The target was a beta/gamma crystallin 'Greek key' domain-containing protein from Mucilaginibacter, possibly represented by just one of its domains. Its binding site spanned a helical face and neighbouring strands and loops, with several acidic side chains. The binder was a nanobody, numbered here sequentially along the chain rather than by an antibody scheme. All structures and outcomes below were computed, and remain plausible but untested predictions.

Target sequence: MKSIIIAVLILFSQVTFAQKVSNMLFPPPVLPDGYPNYVNACDLNEHRKELVYTRFTYSGIEEYWSLHSWNKDCKDVGIELEIPDNINIKSRHLKELRYVHENYWKCYLVIDVVGFFEEGYVYGYGHLGMNKSKFTVKQIMNIQIMNKK

Starting nanobody: QVQLQESGGGLVMTGGSLRLSCAVSGRTSSVRNMAWFRQAPGKEREFVSGMLWAIEVTYSADSVKDRFTISRDKTKNTVYLQMNSLKPEDTAVYYCAADVRSRGSIRLDVSEADYWGQGTQVTVSS

Folding the sequences together gives this model.
Amino acid sequence: MKSIIIAVLILFSQVTFAQKVSNMLFPPPVLPDGYPNYVNACDLNEHRKELVYTRFTYSGIEEYWSLHSWNKDCKDVGIELEIPDNINIKSRHLKELRYVHENYWKCYLVIDVVGFFEEGYVYGYGHLGMNKSKFTVKQIMNIQIMNKK
Amino acid sequence: QVQLQESGGGLVMTGGSLRLSCAVSGRTSSVRNMAWFRQAPGKEREFVSGMLWAIEVTYSADSVKDRFTISRDKTKNTVYLQMNSLKPEDTAVYYCAADVRSRGSIRLDVSEADYWGQGTQVTVSS
Repeated sequence: MKSIIIAVLILFSQVTFAQKVSNMLFPPPVLPDGYPNYVNACDLNEHRKELVYTRFTYSGIEEYWSLHSWNKDCKDVGIELEIPDNINIKSRHLKELRYVHENYWKCYLVIDVVGFFEEGYVYGYGHLGMNKSKFTVKQIMNIQIMNKK
Repeated sequence: QVQLQESGGGLVMTGGSLRLSCAVSGRTSSVRNMAWFRQAPGKEREFVSGMLWAIEVTYSADSVKDRFTISRDKTKNTVYLQMNSLKPEDTAVYYCAADVRSRGSIRLDVSEADYWGQGTQVTVSS
């Protein structure tokens, strides 16, 4: 009787532990000397034509995909994600980018990137010009897949 | 400046297969999206399949998604359209298109393409 109860309790604890790991968001990595300092995405318009380090959310549906400020304190409009063909991307990050496009209804990315911000093209950016600015990636520092609630 | 050249079109029987190729030359590092479009006689040019170039995420129109596959060969700067289970309604001129301004995302609109190839005819007979 006592041995059967112990085995059942062990099985329940293992299931509970696996579910608790999935929701942690880690802070942006600290970068080495020579990299740009972290800039809040809400302040990107003050750093045009400068190399910056920042954090976005990345999500979409069908043709409509946008970066947004992780910080909710600013008025946020869609930012086009541009990834040039001539930059190196880690295999893990490519898989995460593909995964969010394939699973757009259930997840989004938090992405830490170095690159350039621009805005003001009269026709806009992205599909049908729906994004009002663009961020061109030079290097992806980290990606985290987040579940939509 | 980007130049696009399609090849691989022709006559094929219903149920057959073709593979279209598009050679991409010029300032190829500026390409952001590539897509295939088609235009049947008397119809507007329509999206068929596209690729976010750097990360190779693909998307196809619902009418072809189970039959057509877009791919690339990074070493040859070439994009392909593998067309299987062809139907008479697939008869059209097929065009390769490139976006270099990040105007479109995964599925380009006709107005979002910056460069076009000359087209290749695909004819599917009964």

In this first working design, CDR2 lay against the target's Ile83 and the helical residues from Leu94 to His101, while CDR3 reached Glu63, Glu82, Gly126 and His127. The binder's Arg32 and Arg72 formed salt bridges with the target's Glu82 and Asp85, respectively. Mutations always refer to the binder.

## Trial 1: positions 55 and 106

Changing isoleucine 55 to leucine and isoleucine 106 to valine was expected to hurt. In CDR2, Ile55 had rested against the target's Leu94 and Leu97, with a backbone hydrogen bond to Arg98, whereas Ile106 in CDR3 had no stable partner. The variant could not be placed reliably, so the cause remained open, and it was dropped.

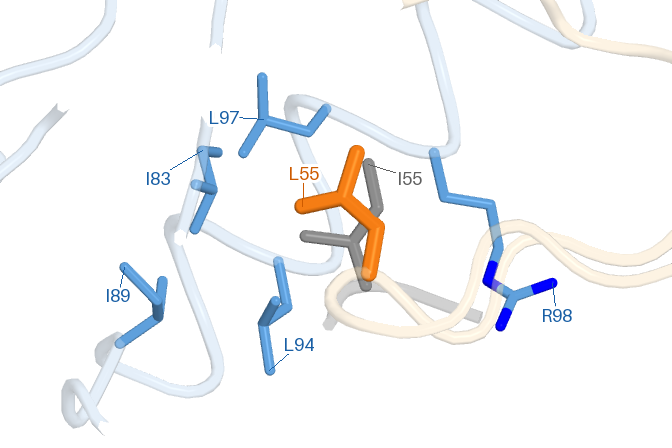
Isoleucine 55 to leucine near the target's Leu94, Leu97 and Arg98, with the old side chain gray, the new one orange and target residues blue. Dashes in these pictures mark polar contacts in a single prediction; the text follows the consensus of the predictions, so the two can differ.

## Trial 2: position 106

With isoleucine 106 to glycine, the nanobody was predicted to bind much more tightly. Glycine only grazed the target's Glu62, Glu63 and Trp65, but its neighbours gained hydrogen bonds: Ser105 to the target's Glu80, and Arg107 to Glu62, backbone to backbone. The binder's Leu52 also met the target's His101, although Trp53 lost its hydrogen bond to the target's Asp85. Removing a branched side chain probably let CDR3 settle closer. This became the working design.

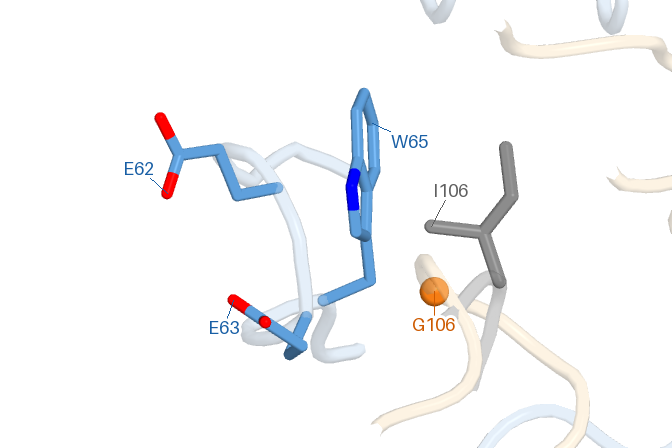
Isoleucine 106 to glycine beside the target's Glu62, Glu63 and Trp65.

## Trial 3: positions 101 and 107

Arginine 101 to proline, with arginine 107 to glutamine, made binding far less likely, by the model. Within CDR3, Arg101 had no lasting contact, while Arg107 had lain against the target's Glu62 and Glu63. No dependable pose emerged. Proline may have distorted the loop, or those acidic residues may have needed a positive partner. Neither mutation was kept.

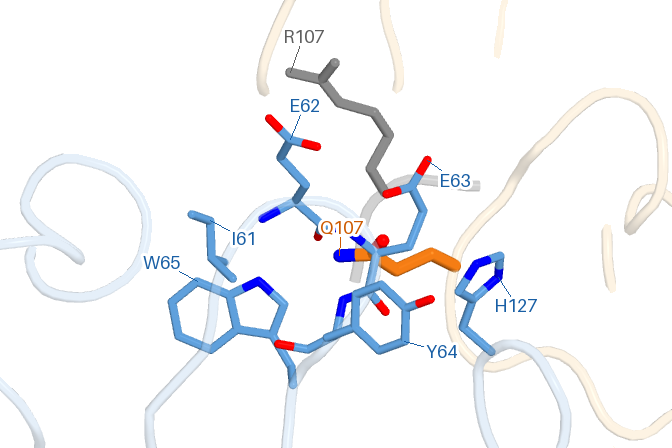
Arginine 107 to glutamine, overlaid on the working design's pose, near the target's Glu62 and Glu63.

## Trial 4: positions 101 and 112

The pairing of arginine 101 to methionine and glutamate 112 to tyrosine was predicted to bind more weakly. Methionine merely brushed the target's Tyr121. In CDR3, Tyr112 preserved glutamate's packing on the target's His127 and its hydrogen bond to the Leu128 backbone, but lost the bond to His127. That loss may have contributed, and the pair was discarded.

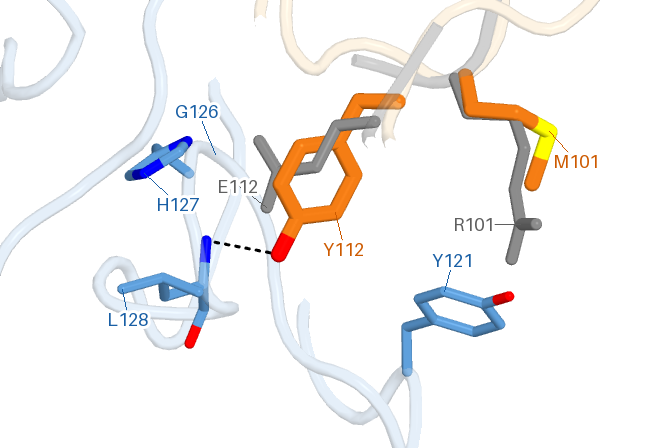
Glutamate 112 to tyrosine and arginine 101 to methionine, with the target's Tyr121, His127 and Leu128.

## Trial 5: position 57

Valine 57 to arginine, in CDR2, was expected to hurt badly. Valine had sat against the target's Arg98 and His101, and the variant had no trustworthy pose. Placing a positive charge beside Arg98 was a plausible cause. Valine stayed.

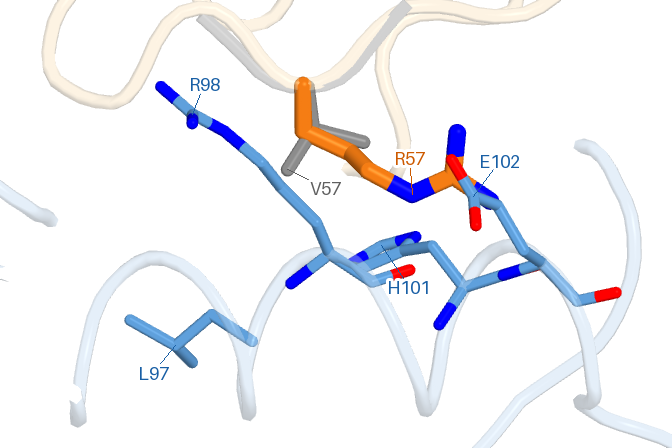
Valine 57 to arginine, superimposed on the working design's pose, near the target's Arg98 and His101.

## Trial 6: positions 29 and 57

Serine 29 to aspartate and valine 57 to tyrosine together made the nanobody far more likely to bind, by the model. Position 29, in CDR1, had no steady contact before or after. Tyrosine retained valine's contacts with the target's Arg98 and His101 and extended to Glu102, packing against it and forming a hydrogen bond. A broad ring with a polar tip appeared to suit this surface, though its effect was not isolated. Both mutations entered the working design.

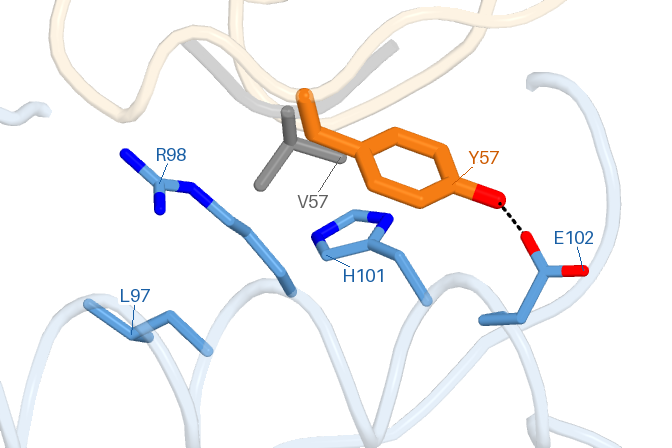
Valine 57 to tyrosine with the target's Arg98, His101 and Glu102.

## Trial 7: positions 55 and 109

Much weaker binding was predicted for isoleucine 55 to tyrosine with aspartate 109 to leucine. Tyrosine reached the target's Ile83 and hydrogen-bonded to His101, but left Leu94. In CDR3, leucine removed a like charge near the target's Glu63, yet gave up contact with His127. The binder's Ser102 also lost its bond to the target's Glu82, and Arg107 its packing on the target's Glu62 and Glu63. These losses apparently outweighed the gains, and the pair was dropped.

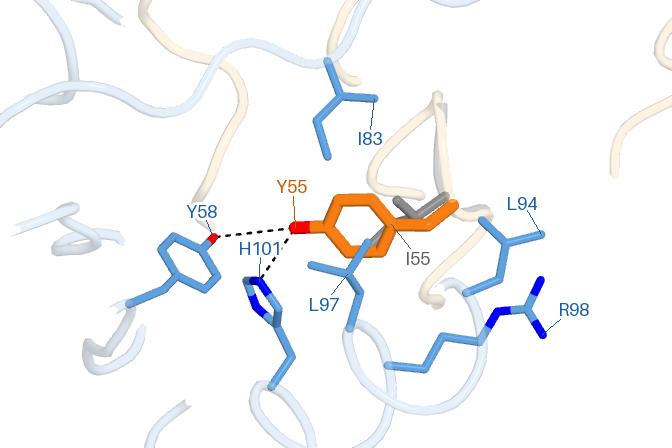
Isoleucine 55 to tyrosine among the target's Ile83, Leu94, Leu97 and His101.

## Trial 8: positions 54 and 106

Alanine 54 to arginine, combined with glycine 106 to tyrosine, was expected to hurt severely. Ala54 in CDR2 had packed against the target's Ile83, and Gly106 had skimmed Glu62, Glu63 and Trp65. The complex could not be modelled with confidence. Either large replacement could have crowded the interface, and neither was retained.

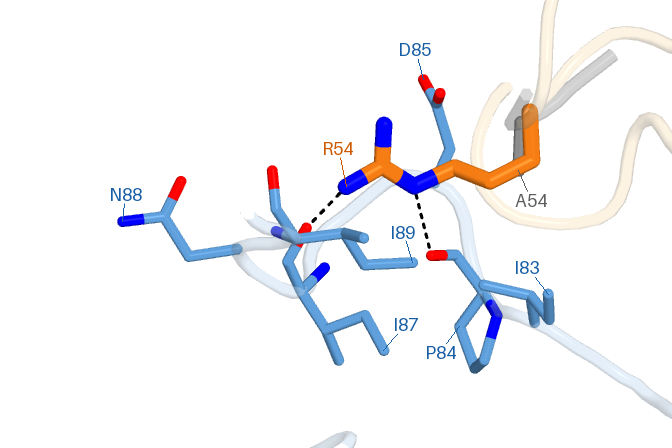
Alanine 54 to arginine near the target's Ile83, Pro84 and Asp85.

## Trial 9: positions 57 and 102

After tyrosine 57 to glycine and serine 102 to glutamate, binding was far less likely, by the model. Glycine kept only a faint contact with the target's Arg98. In CDR3, Ser102 had hydrogen-bonded to the target's Glu82, Lys134 and Gly126 backbone, whereas glutamate made only a salt bridge to Lys134, perhaps being too acidic to sit beside Glu82. Both sites lost contacts, and the working design stood.

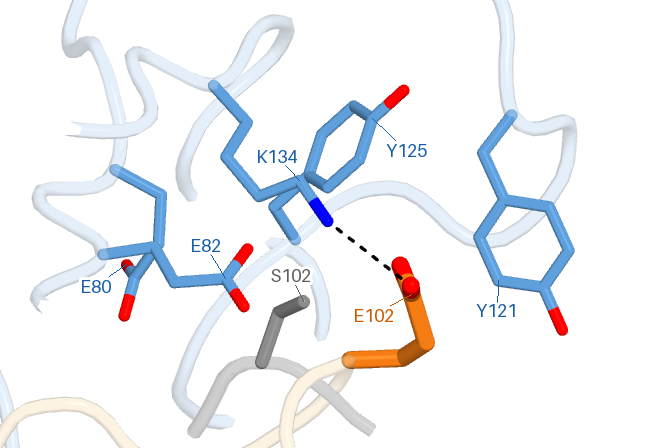
Serine 102 to glutamate with the target's Glu80, Glu82 and Lys134.

## Trial 10: position 54

On its own, alanine 54 to leucine was predicted to weaken binding greatly. Alanine's methyl group had fitted against the target's Ile83, but leucine gave no convincing pose. Space probably mattered more here than added hydrophobic surface, and alanine remained.

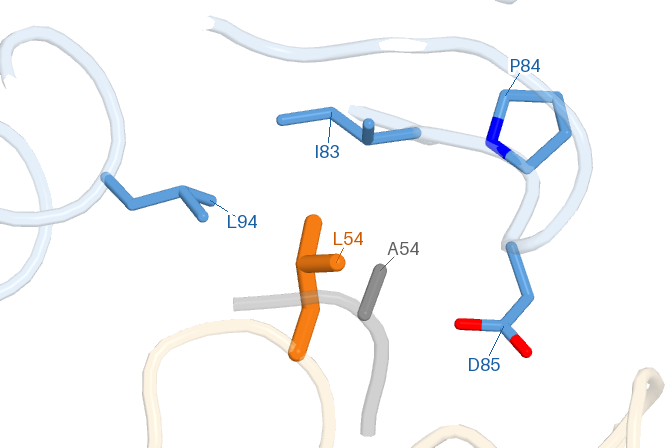
Alanine 54 to leucine near the target's Ile83, Asp85 and Leu94.

## Trial 11: positions 52 and 105

Introducing leucine 52 to arginine and serine 105 to arginine was expected to hurt greatly. Leu52 in CDR2 had contacted the target's His101, and Ser105 in CDR3 had hydrogen-bonded to Glu80. No reliable arrangement was found, possibly because the long, charged side chains lacked room. Both were set aside.

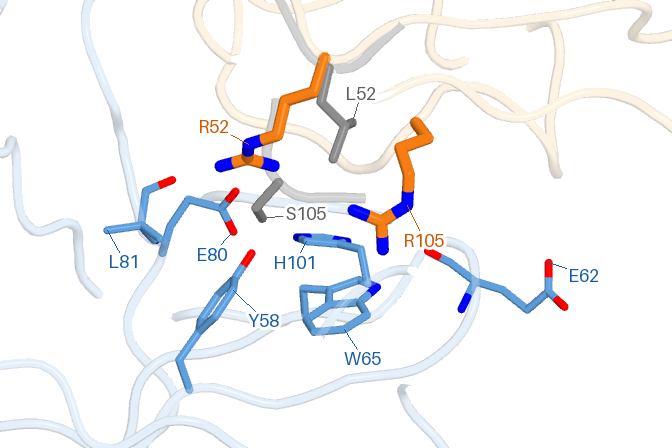
Leucine 52 to arginine and serine 105 to arginine, laid over the working design's pose, near the target's Glu80 and His101.

## Trial 12: positions 57 and 100

A variant carrying tyrosine 57 to isoleucine and valine 100 to arginine was predicted to bind far more weakly. Isoleucine packed against the target's Leu97, Arg98 and His101 but lost Glu102. Position 100 in CDR3 had no consistent contact in either form. The binder's Ser102 exchanged its bonds to the target's Glu82 and Gly126 for one to Glu80, suggesting a shifted loop. The variant was not kept.

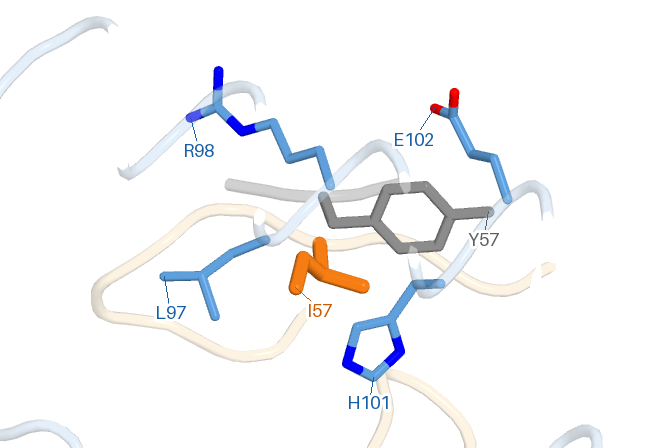
Tyrosine 57 to isoleucine with the target's Leu97, Arg98, His101 and Glu102.

## Trial 13: positions 57 and 105

Tyrosine 57 to glutamine with serine 105 to glycine left the nanobody much less likely to bind, by the model. Glutamine reproduced tyrosine's contacts, including the hydrogen bond to the target's Glu102. Glycine traded serine's bond to the target's Glu80 for backbone bonds to Tyr58, Trp65 and His101, while the binder's Ser102 lost the target's Lys134. The contacts did not readily explain so large a decline, and both mutations were discarded.

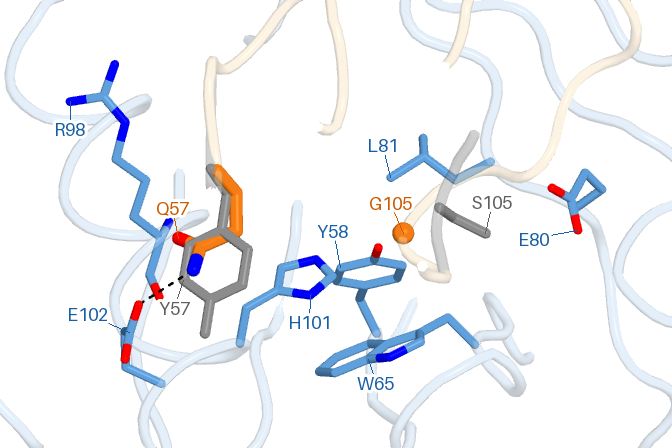
Tyrosine 57 to glutamine and serine 105 to glycine, with the target's Tyr58, Glu80, His101 and Glu102.

## Trial 14: position 105

Serine 105 to threonine was expected to hurt. Threonine hydrogen-bonded to the target's Tyr58 instead of Glu80 and packed on Leu81, while the binder's Ser102 lost its bond to the target's Glu82. One extra methyl group seemed enough to disturb this polar network, so serine stayed.

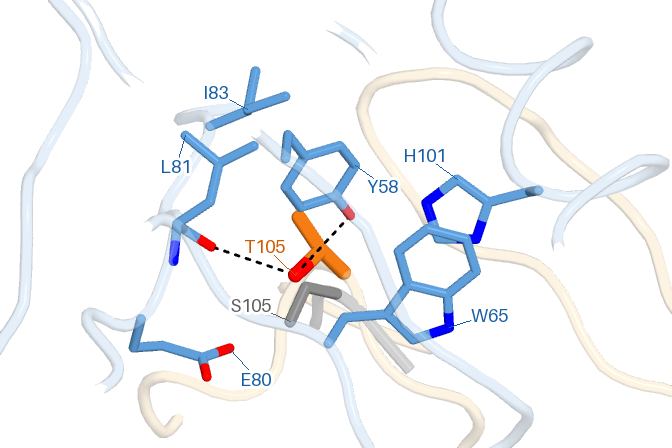
Serine 105 to threonine beside the target's Tyr58, Glu80 and Leu81.

## Trial 15: position 54

Tried alone, alanine 54 to arginine was predicted to bind much more weakly. Arginine reached beyond the target's Ile83 to Asp85 and Ile89, and hydrogen-bonded to the backbone of Pro84 and Ile87. However, the binder's Trp53 left the target's Asp85, and Tyr57 lost its packing on the target's Arg98 and its bond to Glu102. The added bulk probably displaced CDR2, and the mutation was dropped.

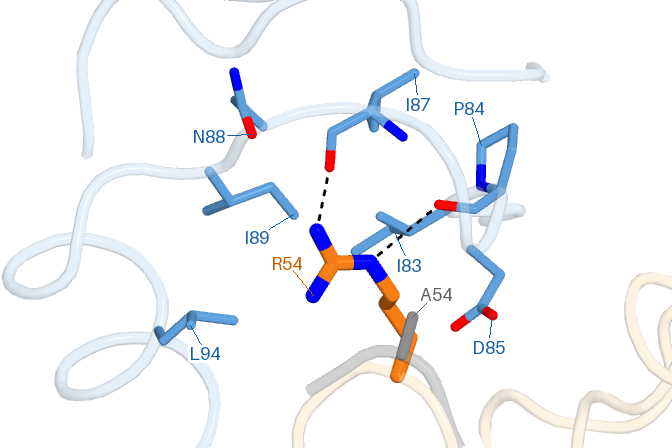
Alanine 54 to arginine among the target's Ile83, Pro84, Asp85, Ile87 and Ile89.

## Trial 16: position 54

By the model, alanine 54 to glutamine made binding far less likely. Glutamine added contacts with the target's Pro84 and Asp85, but the binder's Trp53 and Ser102 lost their interactions with the target's Asp85 and Glu82, respectively. As with leucine and arginine, size was the probable obstacle, and alanine was retained.

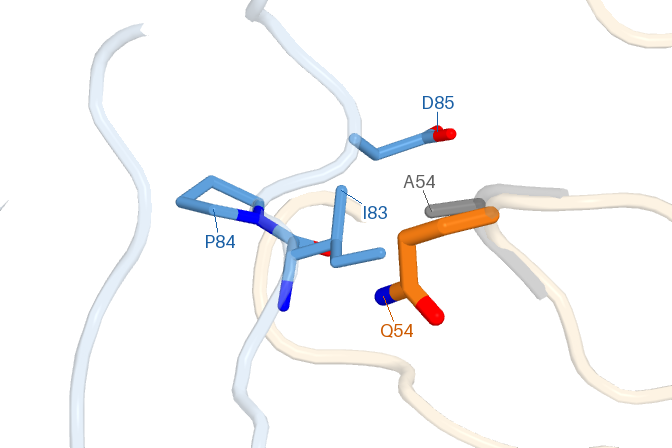
Alanine 54 to glutamine against the target's Ile83, Pro84 and Asp85.

## The resulting design and the target's preferences

The best design came from trial 6 and carried serine 29 to aspartate, valine 57 to tyrosine and isoleucine 106 to glycine. It had a confidently modelled interface and was predicted to bind far more tightly than the starting nanobody.

Final nanobody: QVQLQESGGGLVMTGGSLRLSCAVSGRTDSVRNMAWFRQAPGKEREFVSGMLWAIEYTYSADSVKDRFTISRDKTKNTVYLQMNSLKPEDTAVYYCAADVRSRGSGRLDVSEADYWGQGTQVTVSS

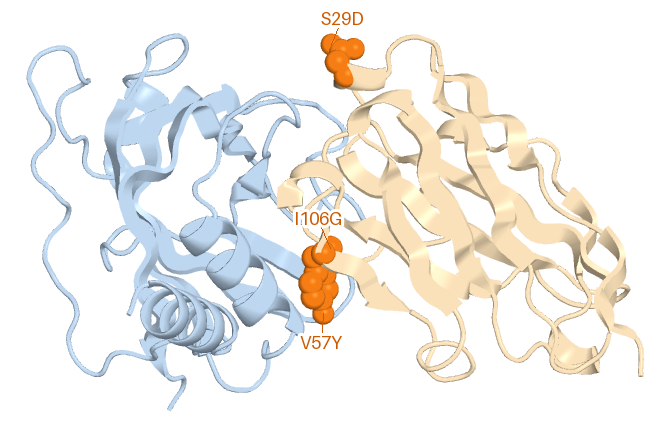
The final complex, with the target pale blue, the binder pale orange and side chains differing from the start as orange spheres.

In CDR2, the predictions favored a small alanine at 54 against the target's Ile83, isoleucine at 55 against Leu94 and Leu97, and tyrosine at 57 across Arg98, His101 and Glu102. In CDR3, they favored glycine at 106 and small hydroxyl groups at 102 and 105, where serines bonded to the target's Glu82 and Glu80. Arginines at 32, 72 and 107 paired with the target's Glu82, Asp85 and Glu62, and glutamate at 112 held His127. The evidence for 55, 102, 107, 112 and tyrosine at 57 came only from paired mutations, and 32 and 72 were never varied.

The predictions argued most directly against larger side chains at 54, arginine at 57 and branched ones at 105 and 106. They favored a close fit of both loops over extra contacts from one residue that cost its neighbours theirs.